The target is metallothionein SmtA from Enterobacteriaceae.

Target sequence: MFHAVLEWVADPRSVLQTLWSVLRPGGVLSLMFYNAHGLLMHNMVAGNFDYVQAGMPKKKKRTLSPDYPRDPAQVYLWLEEAGWQILGKTGVRVFHDYLREKHQQRDCYEALLELETRYCRQEPYITLGRYIHVTARKPQSKDKV

Starting binder sequence: SNDSALFSELEGSALMAQAADQYDILIGEYGDHSSKMKRARKLWEKAKSYFHKGRYREARRLLNQVLDILFN

Folding the sequences together gives this model.
């Protein structure tokens, strides 16, 4: 299994194409990316409407936000167009960042973790994740038998 | 050549994501004036500069130091 994180990568299509060429048939890719829908939802919950209306432009560096939030539909399309078989999708922090009372992230950690684990592999919660993790396989020639 | 550079870029991207995520969590608790947070940020900005120049070994070394600061 090969693990890749795309949120700081300027040319994700080139990366996916190269990974296709170097993985053997039947090889598994573990891919993580910063979710643009999660970024939008987080800012809407926080009431940052002007920022969202402006297109959520990259701000001056006051935080360490990733360079490249991605549209999940586009990432899934890139994988499928290149021939990858998507095996599974998991949202990362599908509830955590939306808590009204931030101290609960720490104070209620065990309960939050159990609920994250319970819902992280089902829609619509996958698409609310701060990040999305995808597993995909390069098909073997005989997978269709 | 190209495959090694790609894997170094992806390792660097993973470390940057991990460090940035932890920094953003902690900045609310410690504030902008914390010496811990200032040290971490300086190293992270230097690592990001190396990363964008394709100097992935240097970036990774600094990112490991950032992670040490943020998780200790």
């Amino acid at each position: 299994m090969f693990h890749a994180v795309l949120e700081w990568v300027a040319d994700p299509r080139s990366v996916l194409q190269t990974l296709w060429s170097v993985l053997r048939p039947g090889g598994v890719l573990s891919l993580m990316f910063y979710n643009a829908h999660g970024l939008l939802m987080h800012n809407m919950v926080a009431g940052n409407f002007d920022y969202v209306q402006a297109g959520m432009p990259k701000k001056k560096k006051r935080t360490l936000s990733p360079d490249y939030p991605r549209d999940p539909a586009q990432v899934y399309l890139w994988l499928e167009e290149a021939g990858w078989q998507i095996l599974g999708k998991t949202g990362v922090r599908v509830f955590h960042d939306y808590l009204r009372e931030k101290h609960q992230q720490r104070d209620c950690y065990e309960a939050l973790l159990e609920l994250e684990t319970r819902y992280c592999r089902q829609e619509p919660y996958i698409t609310l994740g701060r990040y999305i993790h995808v597993t995909a396989r390069k098909p073997q020639s005989k997978d269709k038998v | 050549s190209n495959d090694s550079a790609l894997f170094s870029e992806l390792e660097g991207s993973a470390l940057m994501a991990q460090a940035a995520d932890q920094y953003d969590i902690l900045i609310g608790e410690y504030g902008d004036h914390s010496s811990k947070m200032k040290r971490a940020r300086k190293l992270w900005e230097k690592a990001k500069s190396y990363f964008h120049k394709g100097r992935y070994r240097e970036a990774r070394r600094l990112l490991n130091q950032v992670l040490d600061i943020l998780f200790n």

Every structure and binding effect described here is computed, not measured.

The first step makes two substitutions in the binder, L10V in helix 1 and F51Q in helix 2. The starting design has no reliable placement on the target, so neither old residue has contacts to assign. Introduced together, they produce a predicted loss in binding. The variant cannot be placed either, leaving the cause open, and the starting design remains the incumbent, the best so far.

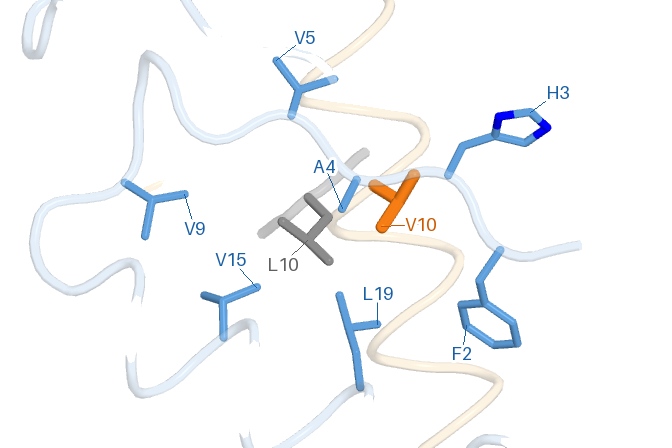
L10V near target Phe2, Val15 and Leu19, with the old side chain gray, the new one orange and target residues blue. Each close-up shows one of several predicted models, with close polar atoms joined by dashes; the description keeps to bonds found in a majority of the models.

Step two makes A17N and D24L in helix 1, again with no known contacts. This sequence is predicted to bind more loosely. There is still no trustworthy complex to explain why, and both substitutions are dropped.

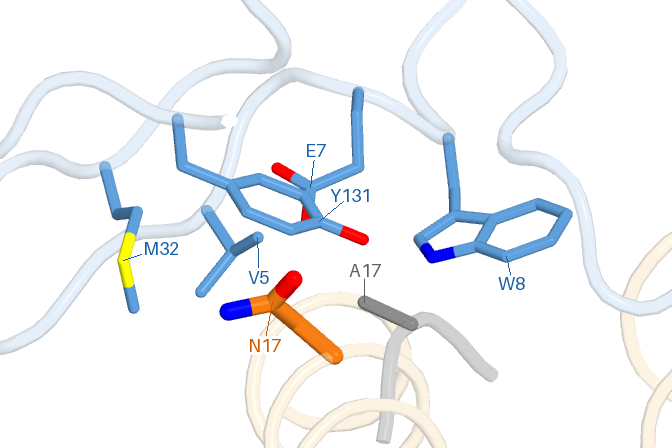
A17N with target Val5, Glu7, Trp8 and Tyr131.

Step three makes N2S and S13A in the same unplaced helix. Following these substitutions, the modelled complex is more stable, and the variant becomes the incumbent. The binder now docks in a defined way, with its Ala13 grazing target Val5, Trp8 and Val9 and its Ser2 making no lasting contact. Alanine may suit both the helix and this nonpolar patch better than serine, though neither substitution is tested alone.

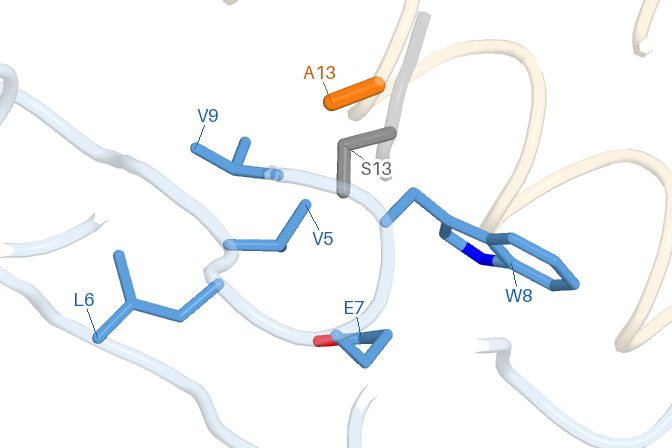
S13A with target Val5, Trp8 and Val9.

Step four combines G28S and R41A. Binder Gly28, in helix 1, brushes target Arg62. Binder Arg41, in helix 2, rests on target Leu64 and hydrogen-bonds to the backbone of Lys61 and Arg62, close to the like charge of Lys60. With the pair in place, predicted binding falls. The docking becomes uncertain, perhaps because the arginine's contacts outweigh any repulsion, although the serine may also matter.

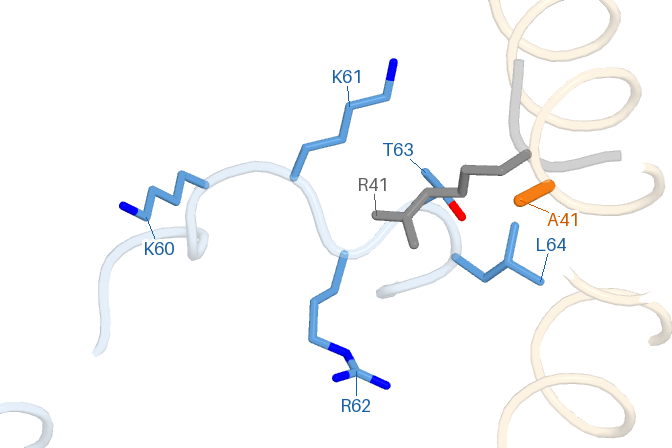
R41A with target Lys60, Lys61, Arg62 and Leu64.

Step five is F51H, at a phenylalanine lying against target Trp8. Introduced into the incumbent, it produces a large loss in predicted binding. No dependable complex remains. Histidine is smaller and more polar, and probably replaces the phenyl ring poorly against the tryptophan.

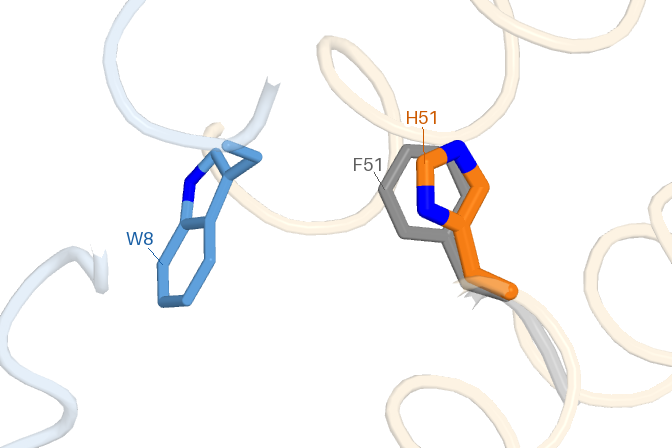
F51H beside target Trp8, with the variant laid onto the earlier design's pose.

Step six is W44F in helix 2, where the binder's tryptophan contacts target Trp8 and Leu64. The sequence containing it is predicted to bind more tightly and becomes the incumbent. Phe44 keeps both partners. Elsewhere, binder Glu29 and Tyr30 reach target Arg106, while binder Asp24 and Ile27 give up contacts with the target's Arg62 to Leu64 loop. The smaller ring may let the helices settle more favorably.

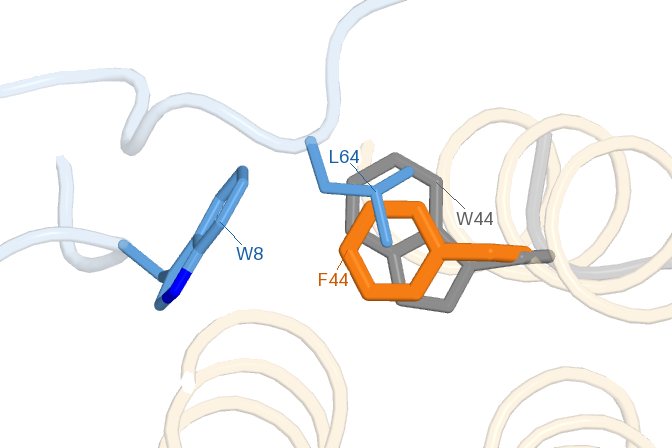
W44F with target Trp8 and Leu64.

Step seven pairs R41W with F44V. Binder Arg41 now only skims target Arg62 and Leu64, while Phe44 leans on target Trp8 and Leu64. Following the pair, the predicted complex is far less stable. It has no clear geometry. Valine may be too short to span both partners, or the new tryptophan may crowd the loop.

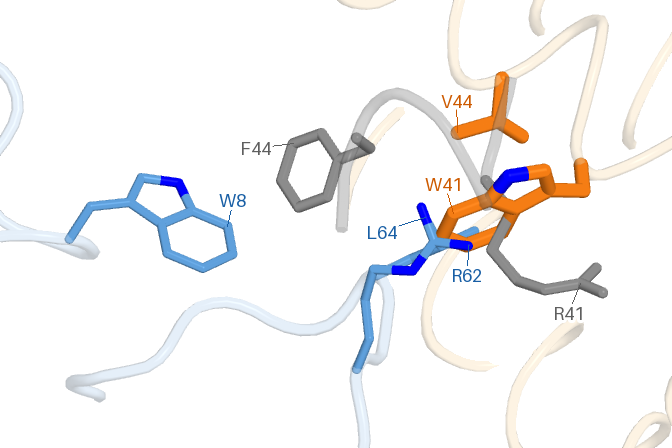
R41W and F44V with target Trp8, Arg62 and Leu64.

Step eight makes M16L in helix 1 and H52M in helix 2. Binder Met16 sits against target Trp8, and His52 hydrogen-bonds to target Asp67. With both substitutions in place, computed binding falls sharply. The binder can no longer be placed reliably. Methionine cannot reproduce the histidine's hydrogen bond, and branched leucine may fit the tryptophan less well, but the effects cannot be separated.

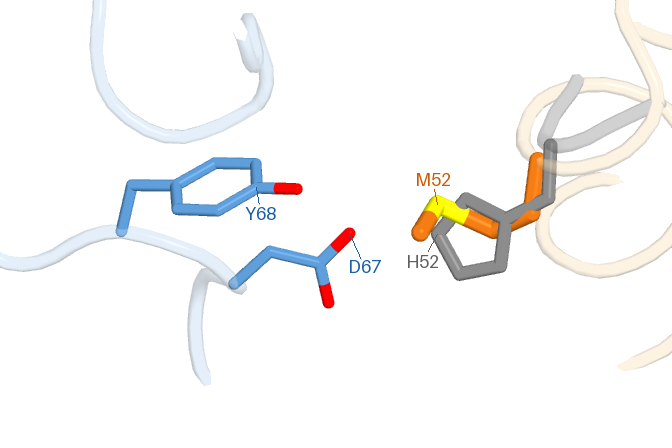
H52M near target Asp67 and Tyr68, with the variant laid onto the earlier design's pose.

Step nine combines M16V with the reversion F44W. Both old residues touch target Trp8, and Phe44 also touches target Leu64. Introduced into the incumbent, the pair produces a large predicted loss in binding. The docking is again unresolved. Since an earlier design docks with Trp44, shortening Met16 probably contributes.

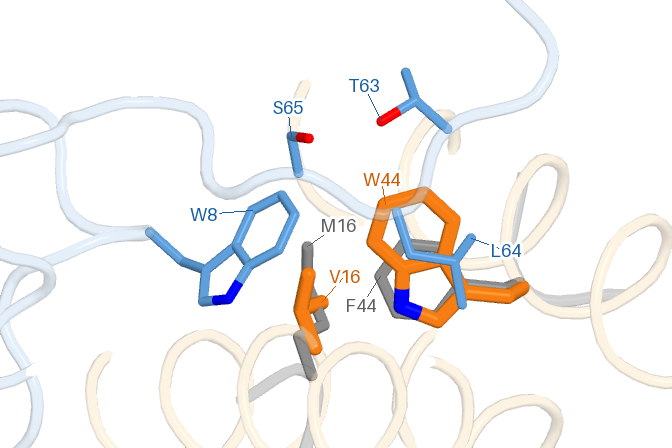
F44W and M16V near target Trp8 and Leu64, with the variant laid onto the earlier design's pose.

Step ten, F51L, returns to another phenylalanine on target Trp8. This sequence is expected to bind more loosely. Leu51 hardly reaches the tryptophan, and although binder Arg41 gains target Leu64, the contacts with target Arg106 disappear. Hydrophobicity alone seems insufficient here, and a broad, flat ring probably matters.

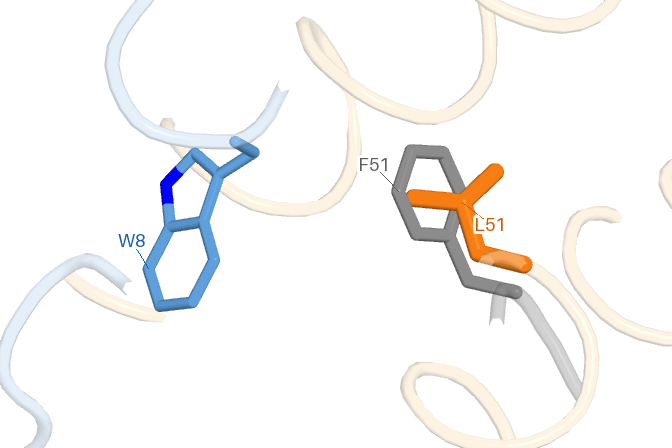
F51L beside target Trp8.

Step eleven is H52V, at the histidine bonded to target Asp67. Following it, the modelled complex is less stable. Val52 finds no consistent partner, and the binder shifts, again gaining contact with target Leu64 and losing Arg106. The missing hydrogen bond likely helps hold the binder in register.

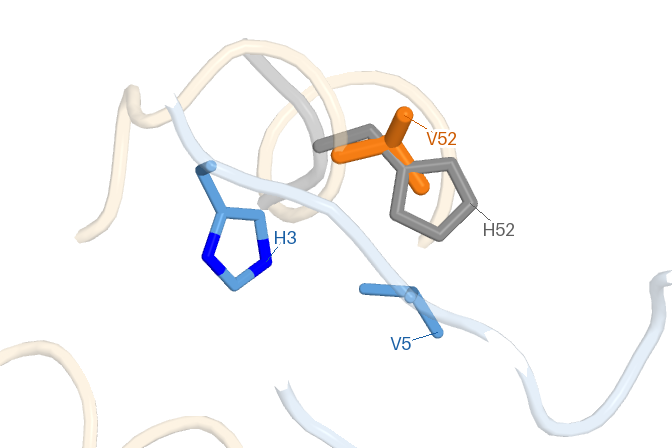
H52V with target His3 and Val5, the old binder laid onto the new pose.

Step twelve is A20S in helix 1, where alanine lightly touches target Trp8 and Leu64. With serine in place, predicted binding rises, and the variant becomes the incumbent. Ser20 nestles against target Leu64 and hydrogen-bonds to its backbone. Binder Arg41 also meets that leucine, while Glu29 loses its bond to target Arg106. The small hydroxyl probably satisfies a backbone group without crowding the site.

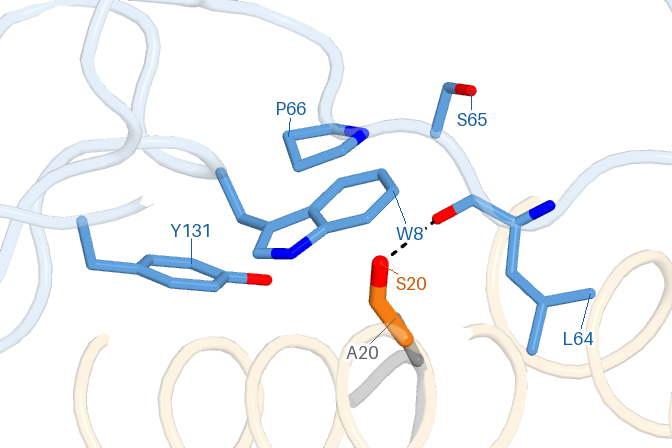
A20S with target Trp8, Leu64 and Ser65.

Step thirteen makes F7L and A17T in helix 1. Binder Phe7 covers target Phe2 and Val22, and Ala17 sits on target Val5. Introduced into the incumbent, the pair produces a large loss in computed binding. Leu7 retains only Phe2. Thr17 keeps Val5, adds contact with target Glu7 and Tyr131, and hydrogen-bonds to Glu7 and Trp8, but binder Asp21 stops packing against Tyr131. The new bonds apparently fail to repay lost packing or added crowding.

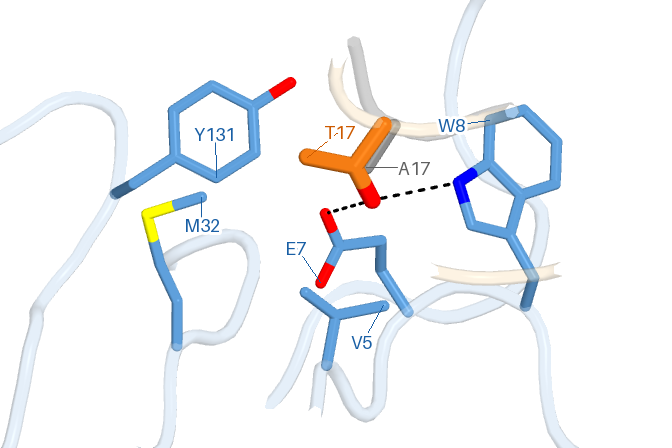
A17T with target Val5, Glu7, Trp8 and Tyr131.

Step fourteen combines L6Y and H52D. Binder Leu6, in helix 1, contacts target Val15 and Thr18, while His52 bonds to target Asp67. The resulting sequence is predicted to bind far more loosely. It docks differently, with Tyr6 packed against and hydrogen-bonded to target His133, and Asp52 lacking a steady partner. Repulsion from Asp67 and the tyrosine's bulk are both plausible causes.

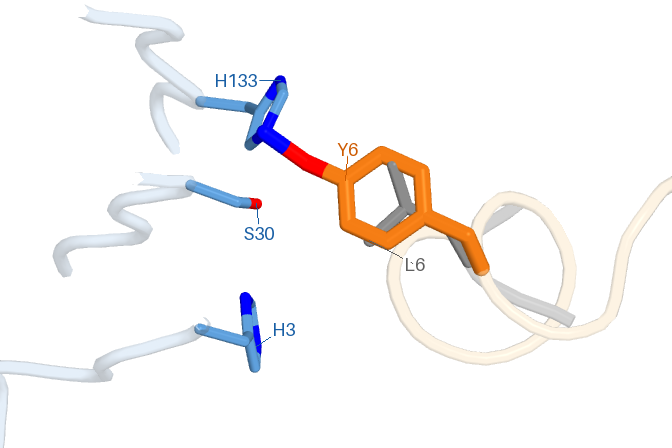
L6Y with target His3, Ser30 and His133, the old binder laid onto the new pose.

Step fifteen makes E45L and F51Y in helix 2, where the old residues lie against target Lys61 and Trp8, respectively. Following the pair, the predicted complex is more stable, and both substitutions join the incumbent. Leu45 meets target Leu64, while Tyr51 stays on Trp8 and hydrogen-bonds to its backbone. Binder Glu29 regains target Arg106, though binder Glu9 and Ser20 lose packing on target Val9 and Leu64. The nonpolar contact, the added hydroxyl or both may account for the gain.

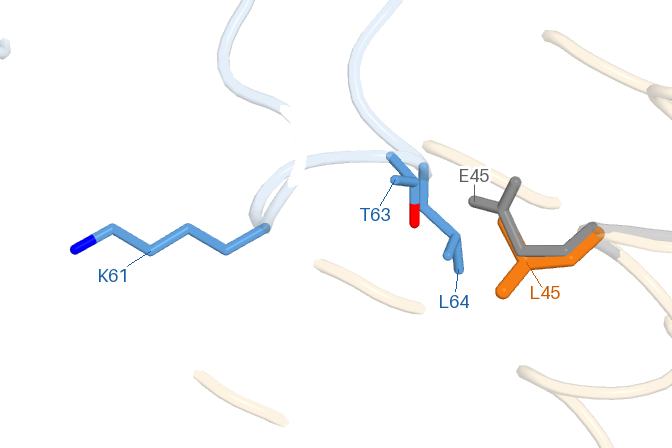
E45L with target Lys61, Thr63 and Leu64.

Step sixteen is D3P at the start of helix 1, where aspartate just brushes target Thr18 and Val22. With proline in place, predicted binding stays about level, and the incumbent is kept. Pro3 makes no persistent contact, while binder Leu45 picks up target Arg62. Proline is often tolerated in a helix's first turn, which may explain the indifference.

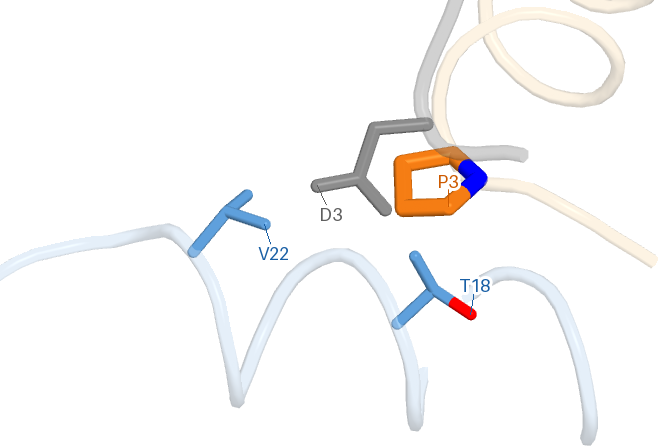
D3P with target Thr18 and Val22.

Step seventeen pairs A17T with I25Y in helix 1. Binder Ala17 rests on target Val5, and Ile25 grazes target Arg93. Introduced into the incumbent, they produce a large predicted loss in binding. The binder adopts another pose, with Thr17 on target Tyr34 and Tyr131, and Tyr25 on the target's Asn48 and Tyr51. Both Thr17 variants fare badly, suggesting limited room there, although each carries a second substitution.

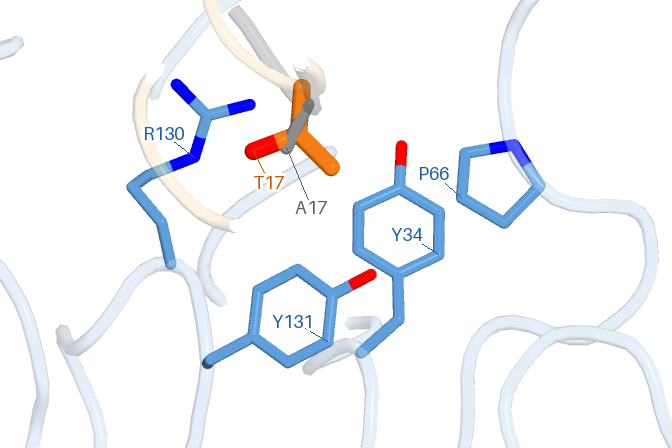
A17T with target Tyr34 and Tyr131, the old binder laid onto the new pose.

Step eighteen makes L6V and A14G in helix 1. Binder Leu6 contacts target Thr18, and Ala14 skims target Val5. This sequence is predicted to bind about as tightly, so the incumbent stands. Val6 and Gly14 preserve those contacts, which may explain the tolerance, even though binder Glu29 lets go of target Gln105 and Arg106.

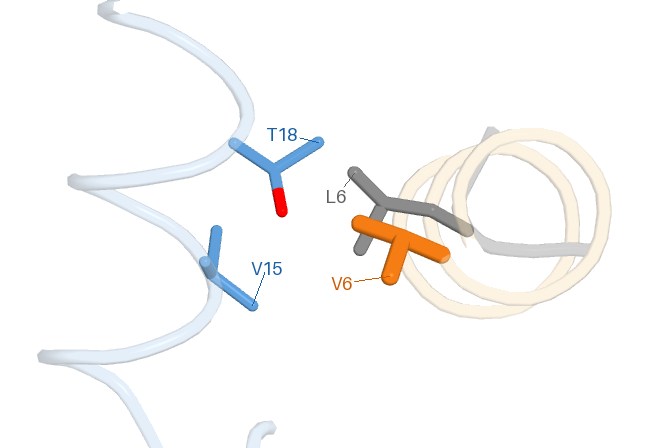
L6V with target Val15 and Thr18.

The best design overall comes from step fifteen and carries N2S, S13A, A20S, W44F, E45L and F51Y. It has a confidently modelled interface and is predicted to bind far better than the starting design.

Final binder sequence: SSDSALFSELEGAALMAQASDQYDILIGEYGDHSSKMKRARKLFLKAKSYYHKGRYREARRLLNQVLDILFN

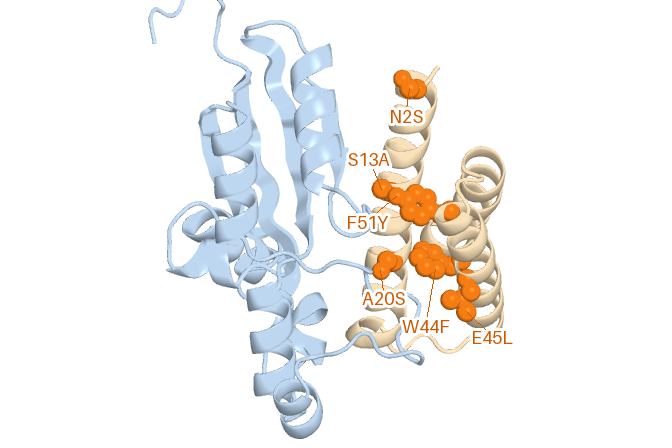
The whole final complex, with the target pale blue, the binder pale orange and side chains that differ from the start as orange spheres.

The predictions favor a binder that surrounds target Trp8 and Leu64 with nonpolar side chains. Binder Met16, Phe44 and Tyr51 cover the tryptophan, while Tyr23, Phe44, Leu45 and the long side chain of Arg41 meet the leucine. Position 44 does better with phenylalanine than tryptophan, and position 51 with phenylalanine or tyrosine than histidine or leucine. Binder Phe7 and Leu10 extend the nonpolar surface to target Phe2, with small alanines retained at 13 and 17.

Around this core, the predictions favor well-matched polar groups. Binder Ser20 and Tyr51 bond to the target backbone, His52 and Lys48 engage target Asp67, and Asp21 and Asp24 form salt bridges with target Arg93 and Arg130, respectively. Binder positions 3, 6 and 14 tolerate some change. The models argue against giving up the His52 hydrogen bond and, on the weaker evidence of paired substitutions, against replacing Met16, shrinking Phe7 or Phe44, or enlarging Ala17.